Scientist: An aspartate on a helix of the target sits right beside a lysine, with the nanobody's loops gathered around it. That target is KdsC, the 3-deoxy-D-manno-octulosonate 8-phosphate phosphatase of Gammaproteobacteria.

The target sequence is MGNIDSQIIKKANAVDLLIFDVDGVLTDGGIYISENGEESKRFFAQDGHGIKILQSINVEIAILSGRYSKSVEVRGKELGIKFIIQNSKDKYSDFKKNFMDKYKPENVCFVGDDIVDINLMKDAGLSITVPGANYNDVRKHADWITPRLGGFGAARDVCDLIYYAKKKNGPE

The starting nanobody is QVQLVESGGGLVQAEGSLRLSCLVSGDSLSDNKVGWYRQAPGKQREFVARIFISGYISYADSVRGRFTISKDNSKKTLYLQMGSLQPEDTAVYYCRLDRADGYWGQGTQVTVSS

Predicted starting complex, target first:
């Protein structure tokens, strides 16, 4: 955290709403499908801890996923996440519909990893991706790339960044 | 290839006004967050104002109420109207497409004398 660009720290300090993509961010992108078509996902325990820490300092957490999975609903409810939006066809449209009446774009952090995330990444106050995001246009629109991979601490790295920025000397 | 050309800087007395312009070519003004930053001698570059794609406008606390950011997409130009200028506003002002690979202009010098 000590060598992060001061502009990133200022953007992180302003965050009131943190929105996560799921596949490739909260997970490693693996989708486990049984012979019966049942789907499961692997979540990372440290990410959940980071989410709870941010909730304790009044940062709202949301999930915005293009896919539907019951396991996402279960994990999100376990973590006390009020805004779990799945089966999104256009993440920027769903962001505007669900959040812009309460949250200004400058106060929003979005973490994404694929082409479908770019439109929201372009207009969030802080846009973050993960090392596993190999498409150059995704990286081009990210303010910061987490040190750890999706499903292996990337979301915790985001939570730690925001926590650090809010505990340090407050406003820019 | 993106080019950002700032203009409109100069020397002005305290409480005066200036209007900065930034001509954007090689990318779309309407498809990007766009903003102004400034750098005073010996200091780090700091945020001044930003227009989000949604049209939402954000200002640094130090300039809120005195500066107005605007854009004209048909002229591909970003503006910064600066009023009630003070010596501490002295800096090189830069426009930027506000993204990680964002391009900086060469800047325009604003000097506010007491």
């Amino acid at each position: 955290m000590g060598n992060i660009d001061s502009q990133i720290i200022k953007k992180a300090n302003a965050v009131d709403l943190l929105i996560f993509d799921v596949d490739g961010v909260l997970t490693d992108g693996g989708i486990y499908i049984s012979e019966n078509g049942e789907e499961s996902k692997r979540f990372f325990a440290q990410d959940g801890h980071g989410i709870k820490i941010l909730q304790s300092i009044n940062v709202e957490i949301a999930i915005l996923s293009g896919r539907y999975s019951k396991s996402v609903e279960v994990r999100g409810k376990e973590l006390g996440i009020k805004f779990i939006i799945q089966n999104s066809k256009d993440k920027y449209s769903d962001f505007k519909k669900n959040f812009m009446d309460k949250y200004k774009p400058e106060n929003v952090c979005f973490v994404g990893d694929d082409i479908v995330d770019i439109n929201l990444m372009k207009d969030a106050g802080l846009s973050i991706t993960v090392p596993g995001a190999n498409y150059n246009d995704v990286r081009k629109h990210a303010d910061w790339i987490t040190p750890r991979l999706g499903g292996f601490g990337a979301a915790r790295d985001v939570c730690d960044l925001i926590y650090y920025a809010k505990k340090k000397n407050g406003p820019e | 290839q993106v080019q950002l050309v700032e203009s409109g800087g100069g020397l002005v007395q305290a409480e005066g006004s200036l209007r900065l312009s930034c001509l954007v070519s090689g990318d779309s003004l309407s498809d990007n967050k766009v903003g102004w930053y400034r750098q005073a001698p010996g200091k780090q570059r700091e945020f001044v104002a930003r227009i989000f794609i949604s049209g939402y406008i954000s200002y640094a606390d130090s300039v809120r109420g005195r500066f107005t950011i605007s854009k004209d997409n048909s002229k591909k130009t970003l503006y910064l109207q600066m009023g009630s200028l003070q010596p501490e506003d002295t800096a090189v002002y830069y426009c930027r497409l506000d993204r990680a690979d964002g391009y900086w202009g060469q800047g325009t010098q604003v000097t506010v004398s007491s």

How do they meet?

Colleague: Every structure and effect on binding here is a plausible guess from computation, and none is a measurement. Numbering each chain sequentially, your aspartate is the target's D123. The binder's CDR2 covers it and the target's loop at P105 and E106. CDR1 reaches the target's K122, while CDR3 lies along its K11 and K140 to A142. Each trial edits the working design, the best so far.

Scientist: Does K33N in CDR1, with F52M in CDR2, compromise binding relative to the start?

Colleague: Yes, severely, by the prediction. The binder's K33 lies against the target's K122 and D123 and hydrogen bonds to the A124 backbone, while its F52 rests on the target's P105, E106, D123 and G125. The variant has no reliable placement, and either edit could be responsible.

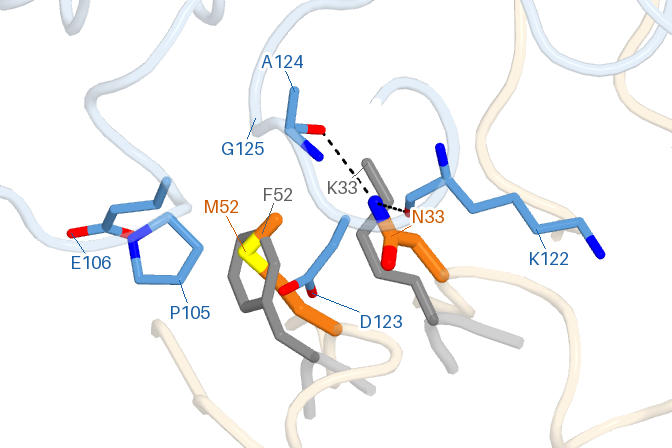
K33N and F52M near the target's P105, E106 and K122 to G125, with old side chains gray, new ones orange and target residues blue. Only one of the repeated predictions is pictured each time, with dashes for its possible hydrogen bonds; some don't hold up in repeat predictions, and the text doesn't count them.

Scientist: I'm curious whether F52L with S54T, both in CDR2, leaves the target bound more firmly.

Colleague: No, less firmly in the model. Leucine keeps only the target's D123 from the patch the ring covers. The binder's T54 still hydrogen bonds to D123, but the backbone bonds to it from positions 53 and 54 disappear. New bonds from the binder's K33 and R50 apparently don't compensate.

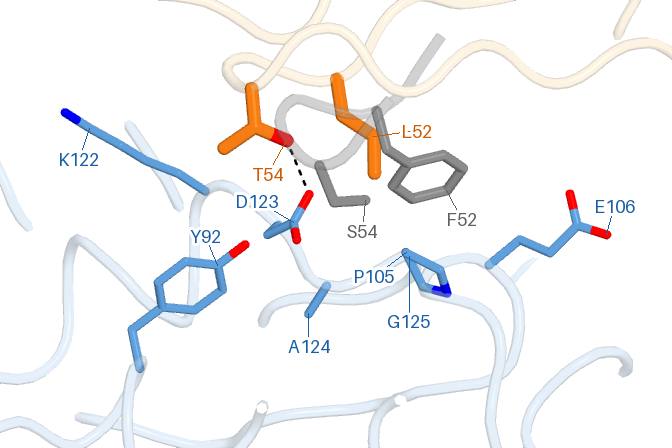
F52L and S54T beside the target's P105, E106 and D123.

Scientist: If a variant with Y56I in CDR2 and R99S in CDR3 were made, would it lose grip?

Colleague: Yes, its predicted grip loosens sharply. The binder's Y56 lies along the target's K104 to E106 and hydrogen bonds to E106, which isoleucine's side chain cannot do. Its R99 leans on the target's H141. With both replaced, no convincing complex emerges.

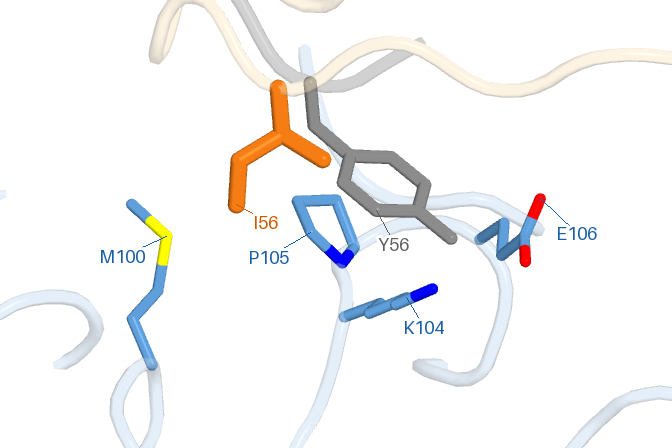
Y56I beside the target's K104, P105 and E106.

Scientist: Does F52S alone compromise binding?

Colleague: Yes, the predicted loss is large, and the nanobody finds no dependable position. This isolates the binder's F52. Its broad ring probably bridges the target's P105 loop and D123 region, a gap serine is too small to fill.

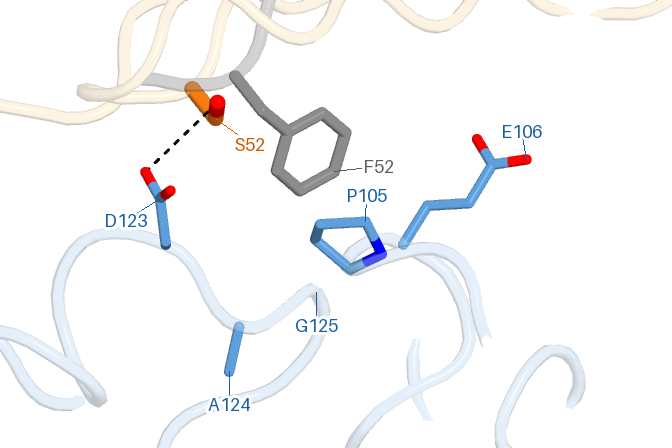
F52S facing the target's P105, E106 and D123 to G125.

Scientist: Does R50K, in CDR2, leave the target bound more firmly?

Colleague: Yes, more firmly by the prediction, so it joins the working design. The contacts don't clearly explain why, since lysine, like arginine, puts a positive charge near the target's K11. The binder's K33 is no longer close to K11, which may ease repulsion, and its A100 shifts from the target's A142 to K140.

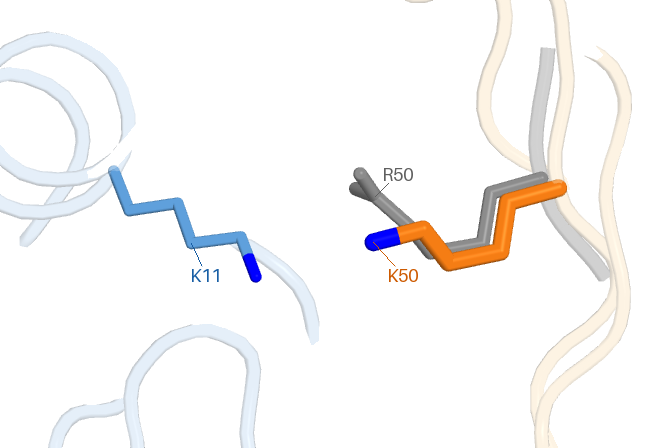
R50K near the target's K11.

Scientist: Would D98E with A100Y, both in CDR3, loosen the grip?

Colleague: Yes, it is expected to loosen. In the working design the binder's D98 only grazes the target's K11, and the longer glutamate makes a salt bridge there. Tyrosine reaches the target's I145 and moves a backbone hydrogen bond from K140 to A142, while the binder's D101 leaves K140. Losing that hold on K140 may outweigh the gains.

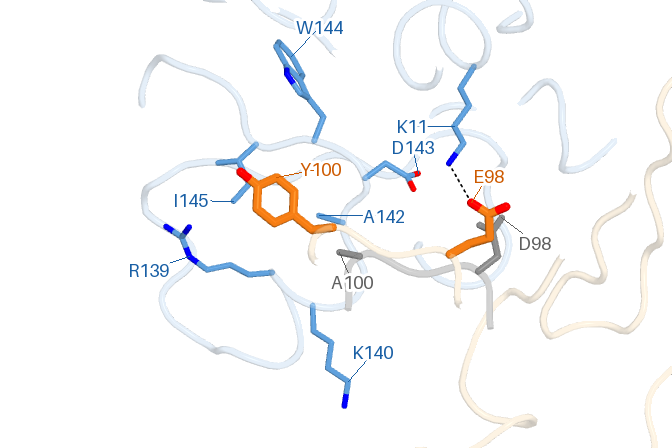
D98E and A100Y with the target's K11, K140, A142 and I145.

Scientist: Does A100Y by itself compromise binding?

Colleague: Yes, it is predicted to. The backbone bond again moves from the target's K140 to A142, though this time tyrosine stays against K140. The binder's S54 also loses touch with the target's M100. These small shifts offer no clear cause.

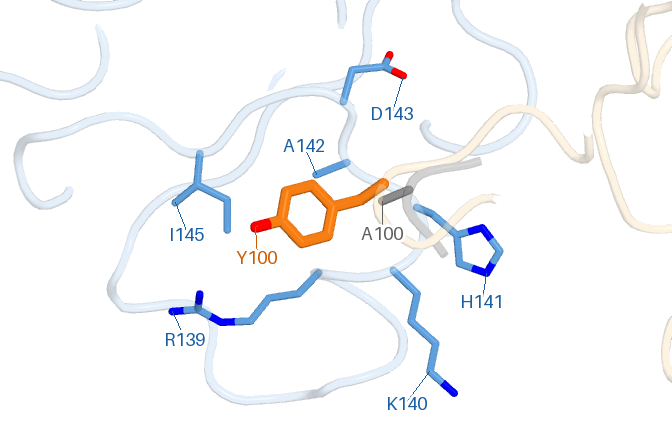
A100Y along the target's R139 to D143 and I145.

Scientist: I'd like to know whether I53L in CDR2, with D101W in CDR3, gives a firmer hold.

Colleague: No, the computed hold is weaker. Leucine keeps isoleucine's contacts with the target's K122 and D123 and adds Y92 and N119. Tryptophan stays on the target's K140 and adds N136, but gives up a negative charge near that lysine. More contact need not mean a better fit, though neither edit can be singled out.

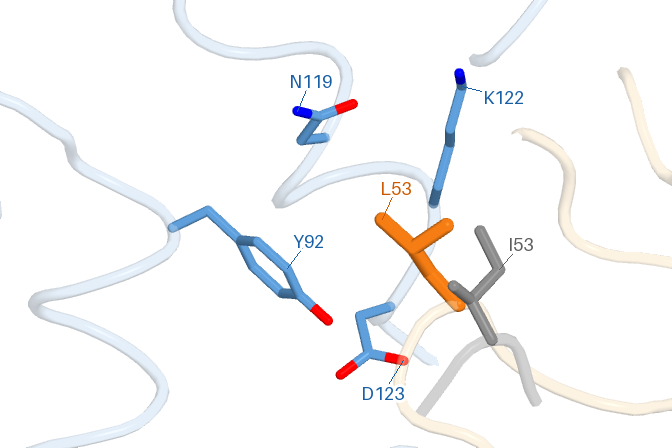
I53L among the target's Y92, N119, K122 and D123.

Scientist: If D31L in CDR1 were combined with Y56F, would the nanobody lose grip?

Colleague: Yes, a great deal in the model. Phenylalanine covers the same target residues, K104 to E106, but lacks the hydroxyl for bonding to E106. The binder's D31 makes a backbone hydrogen bond to the target's K122, which leucine hardly reaches. Either polar loss could matter.

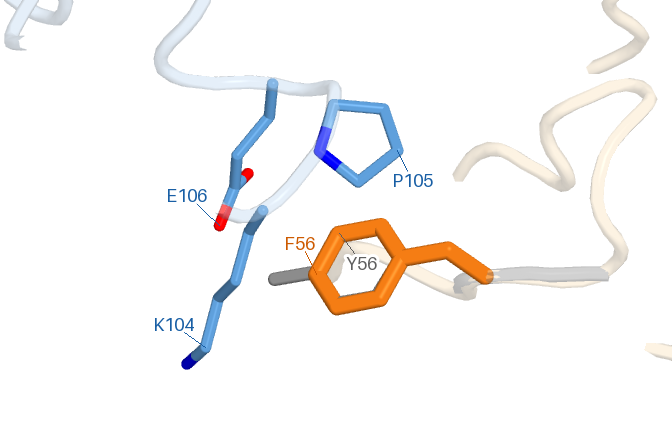
Y56F against the target's K104, P105 and E106.

Scientist: Does I53V together with A100Y compromise binding?

Colleague: No, it's a predicted improvement, and both edits enter the working design. The smaller valine stops pressing on the target's D123 but keeps the backbone bond to it and the contact with K122. Tyrosine bonds through its backbone to the target's A142 and rests on D143 and I145. The binder's D27 and D31 gain salt bridges to the target's K140 and K122, respectively. Since A100Y alone fares worse, valine or the pairing seems to matter, perhaps by letting the loops settle differently.

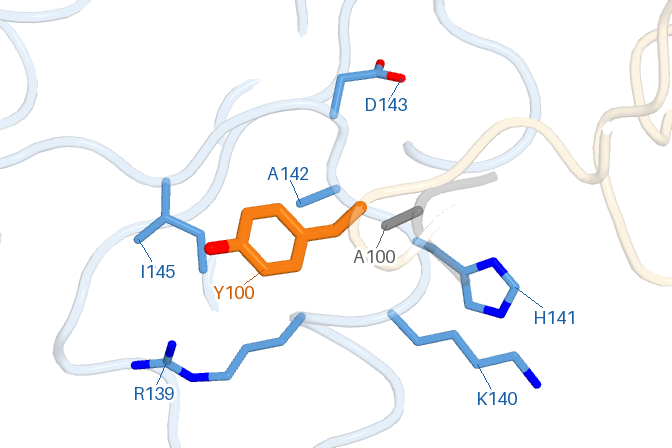
A100Y beside the target's A142, D143 and I145.

Scientist: And does V53S with D98E leave the target bound more firmly?

Colleague: No, about as firmly in the prediction, so the working design stays. Serine keeps valine's contacts and adds a backbone bond to the target's K122. At the binder's position 98, either acid now pairs with the target's K11 while sitting near the like-charged D143. Both swaps look tolerable, unless their effects cancel.

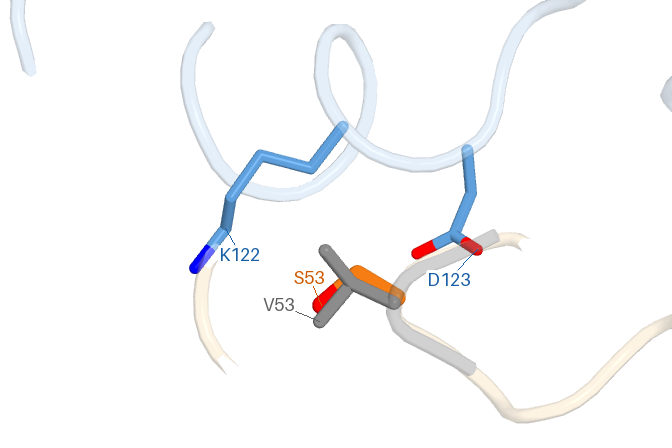
V53S next to the target's K122 and D123.

Scientist: Would a variant with Y56K and R99G lose grip?

Colleague: Yes, its modelled grip loosens greatly. Lysine might seem a partner for the target's E106, but it lies on M100 and P105 instead, and tyrosine's hydrogen bond is gone. Glycine removes a like charge near the target's K140 but also most of the contact there. The binder's D31 salt bridge and Y100 backbone bond vanish too.

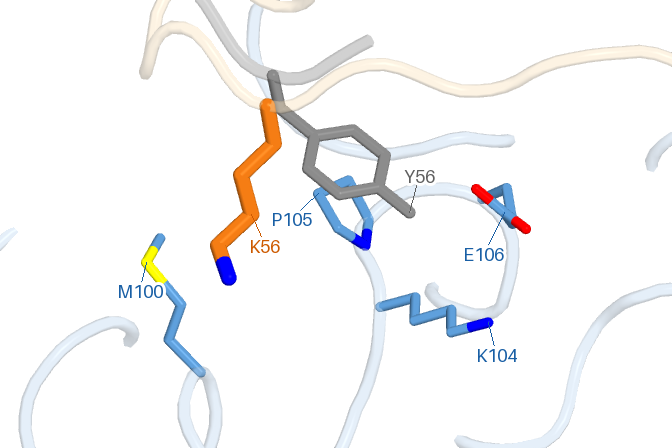
Y56K near the target's M100, P105 and E106.

Scientist: Does D31A with F52N compromise binding?

Colleague: Yes, heavily, with no trustworthy complex predicted. Alanine cannot keep the salt bridge to the target's K122, and asparagine is a small polar substitute for a ring spanning the target's P105, E106 and D123 to G125. That fits the F52S result, though D31A may contribute.

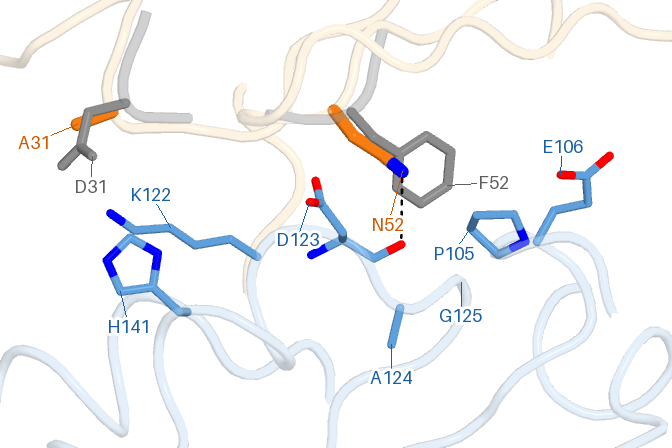
D31A and F52N with the target's P105, E106 and K122 to G125.

Scientist: I wonder whether N32Y in CDR1, with S58A in CDR2, makes the hold firmer.

Colleague: Yes, it is computed to be firmer, and both are carried forward. Asparagine only brushes the target's K140 and H141, whereas tyrosine lies against them. Alanine gives up serine's hydrogen bond to the target's E106 but still touches it. The binder's K33 and framework R45 gain bonds to the target's S127 and K10, respectively, while its D27 loses the salt bridge. The ring is a plausible source of the gain, but neither edit is tried alone.

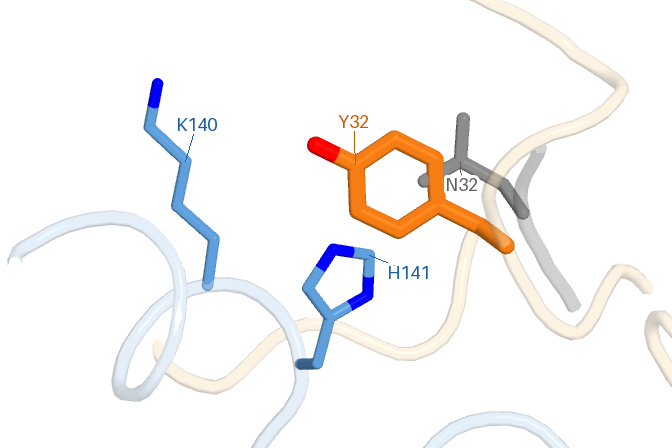
N32Y beside the target's K140 and H141.

Scientist: If K50Q and Y56N were made together, would the grip suffer?

Colleague: Yes, it is predicted to slacken markedly. Glutamine removes the like charge near the target's K11 but makes no lasting contact, and the binder's K33 comes near K11 again. Asparagine touches the target's P105 and loses E106. Every variant lacking the binder's Y56 fares much worse, though each carries a second edit.

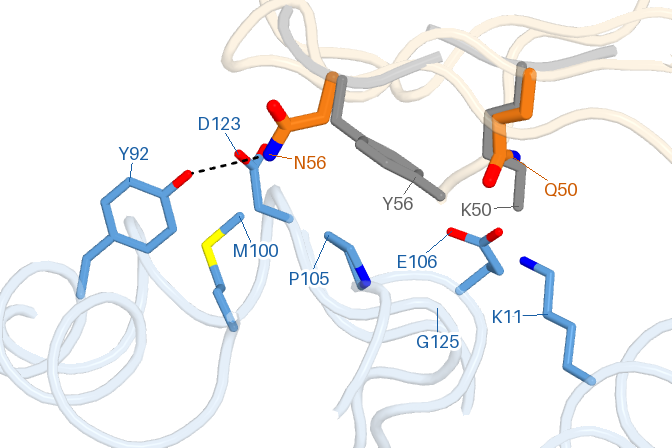
K50Q and Y56N with the target's K11, P105 and E106.

Scientist: Does V53Y compromise binding?

Colleague: Yes, greatly, according to the model. Tyrosine adds contact with the target's Y92, N119 and D123 and a backbone bond to K122. Yet the binder's K33 and R45 lose their bonds to the target's S127 and K10. I infer that bulk here disturbs how the rest of the nanobody sits, consistent with valine and serine appearing in better variants and leucine in a worse one.

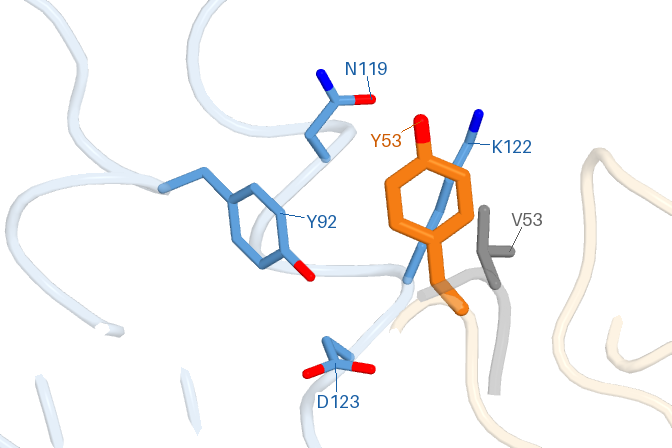
V53Y among the target's Y92, N119, K122 and D123.

Scientist: Which design comes out best overall?

Colleague: The one carrying N32Y, R50K, I53V, S58A and A100Y. It is predicted to bind far better than the start, with a confidently modelled interface.

Its sequence is QVQLVESGGGLVQAEGSLRLSCLVSGDSLSDYKVGWYRQAPGKQREFVAKIFVSGYIAYADSVRGRFTISKDNSKKTLYLQMGSLQPEDTAVYYCRLDRYDGYWGQGTQVTVSS

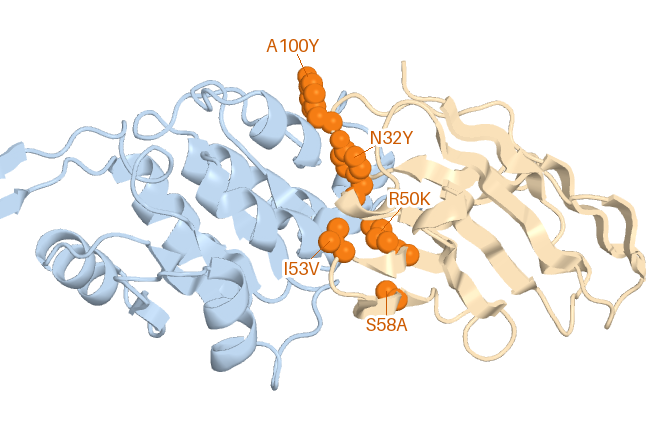
The final complex, with the target pale blue, the binder pale orange and side chains that differ from the start as orange spheres.

Scientist: So what does this target want from a binder?

Colleague: The predictions favor a CDR2 with phenylalanine at 52, spanning the target's P105 and D123 region, and probably tyrosine at 56, bonding to E106. They prefer a small residue at 53 and lysine over arginine at 50, and the best design keeps serine at 54, bonding to the target's D123 and Y92.

Around that core, the favored binder has D31 pairing with the target's K122, an acid at 98 for the target's K11, and K33 reaching the target's A124, S127 and D143. Its Y32 and R99 lie on the target's K140, and its Y100 on I145, though that tyrosine is favored only alongside the smaller residue at 53.

The predictions argue against shrinking the binder's ring at 52, replacing its tyrosine at 56, putting bulk at 53, or judging an edit by added contacts alone.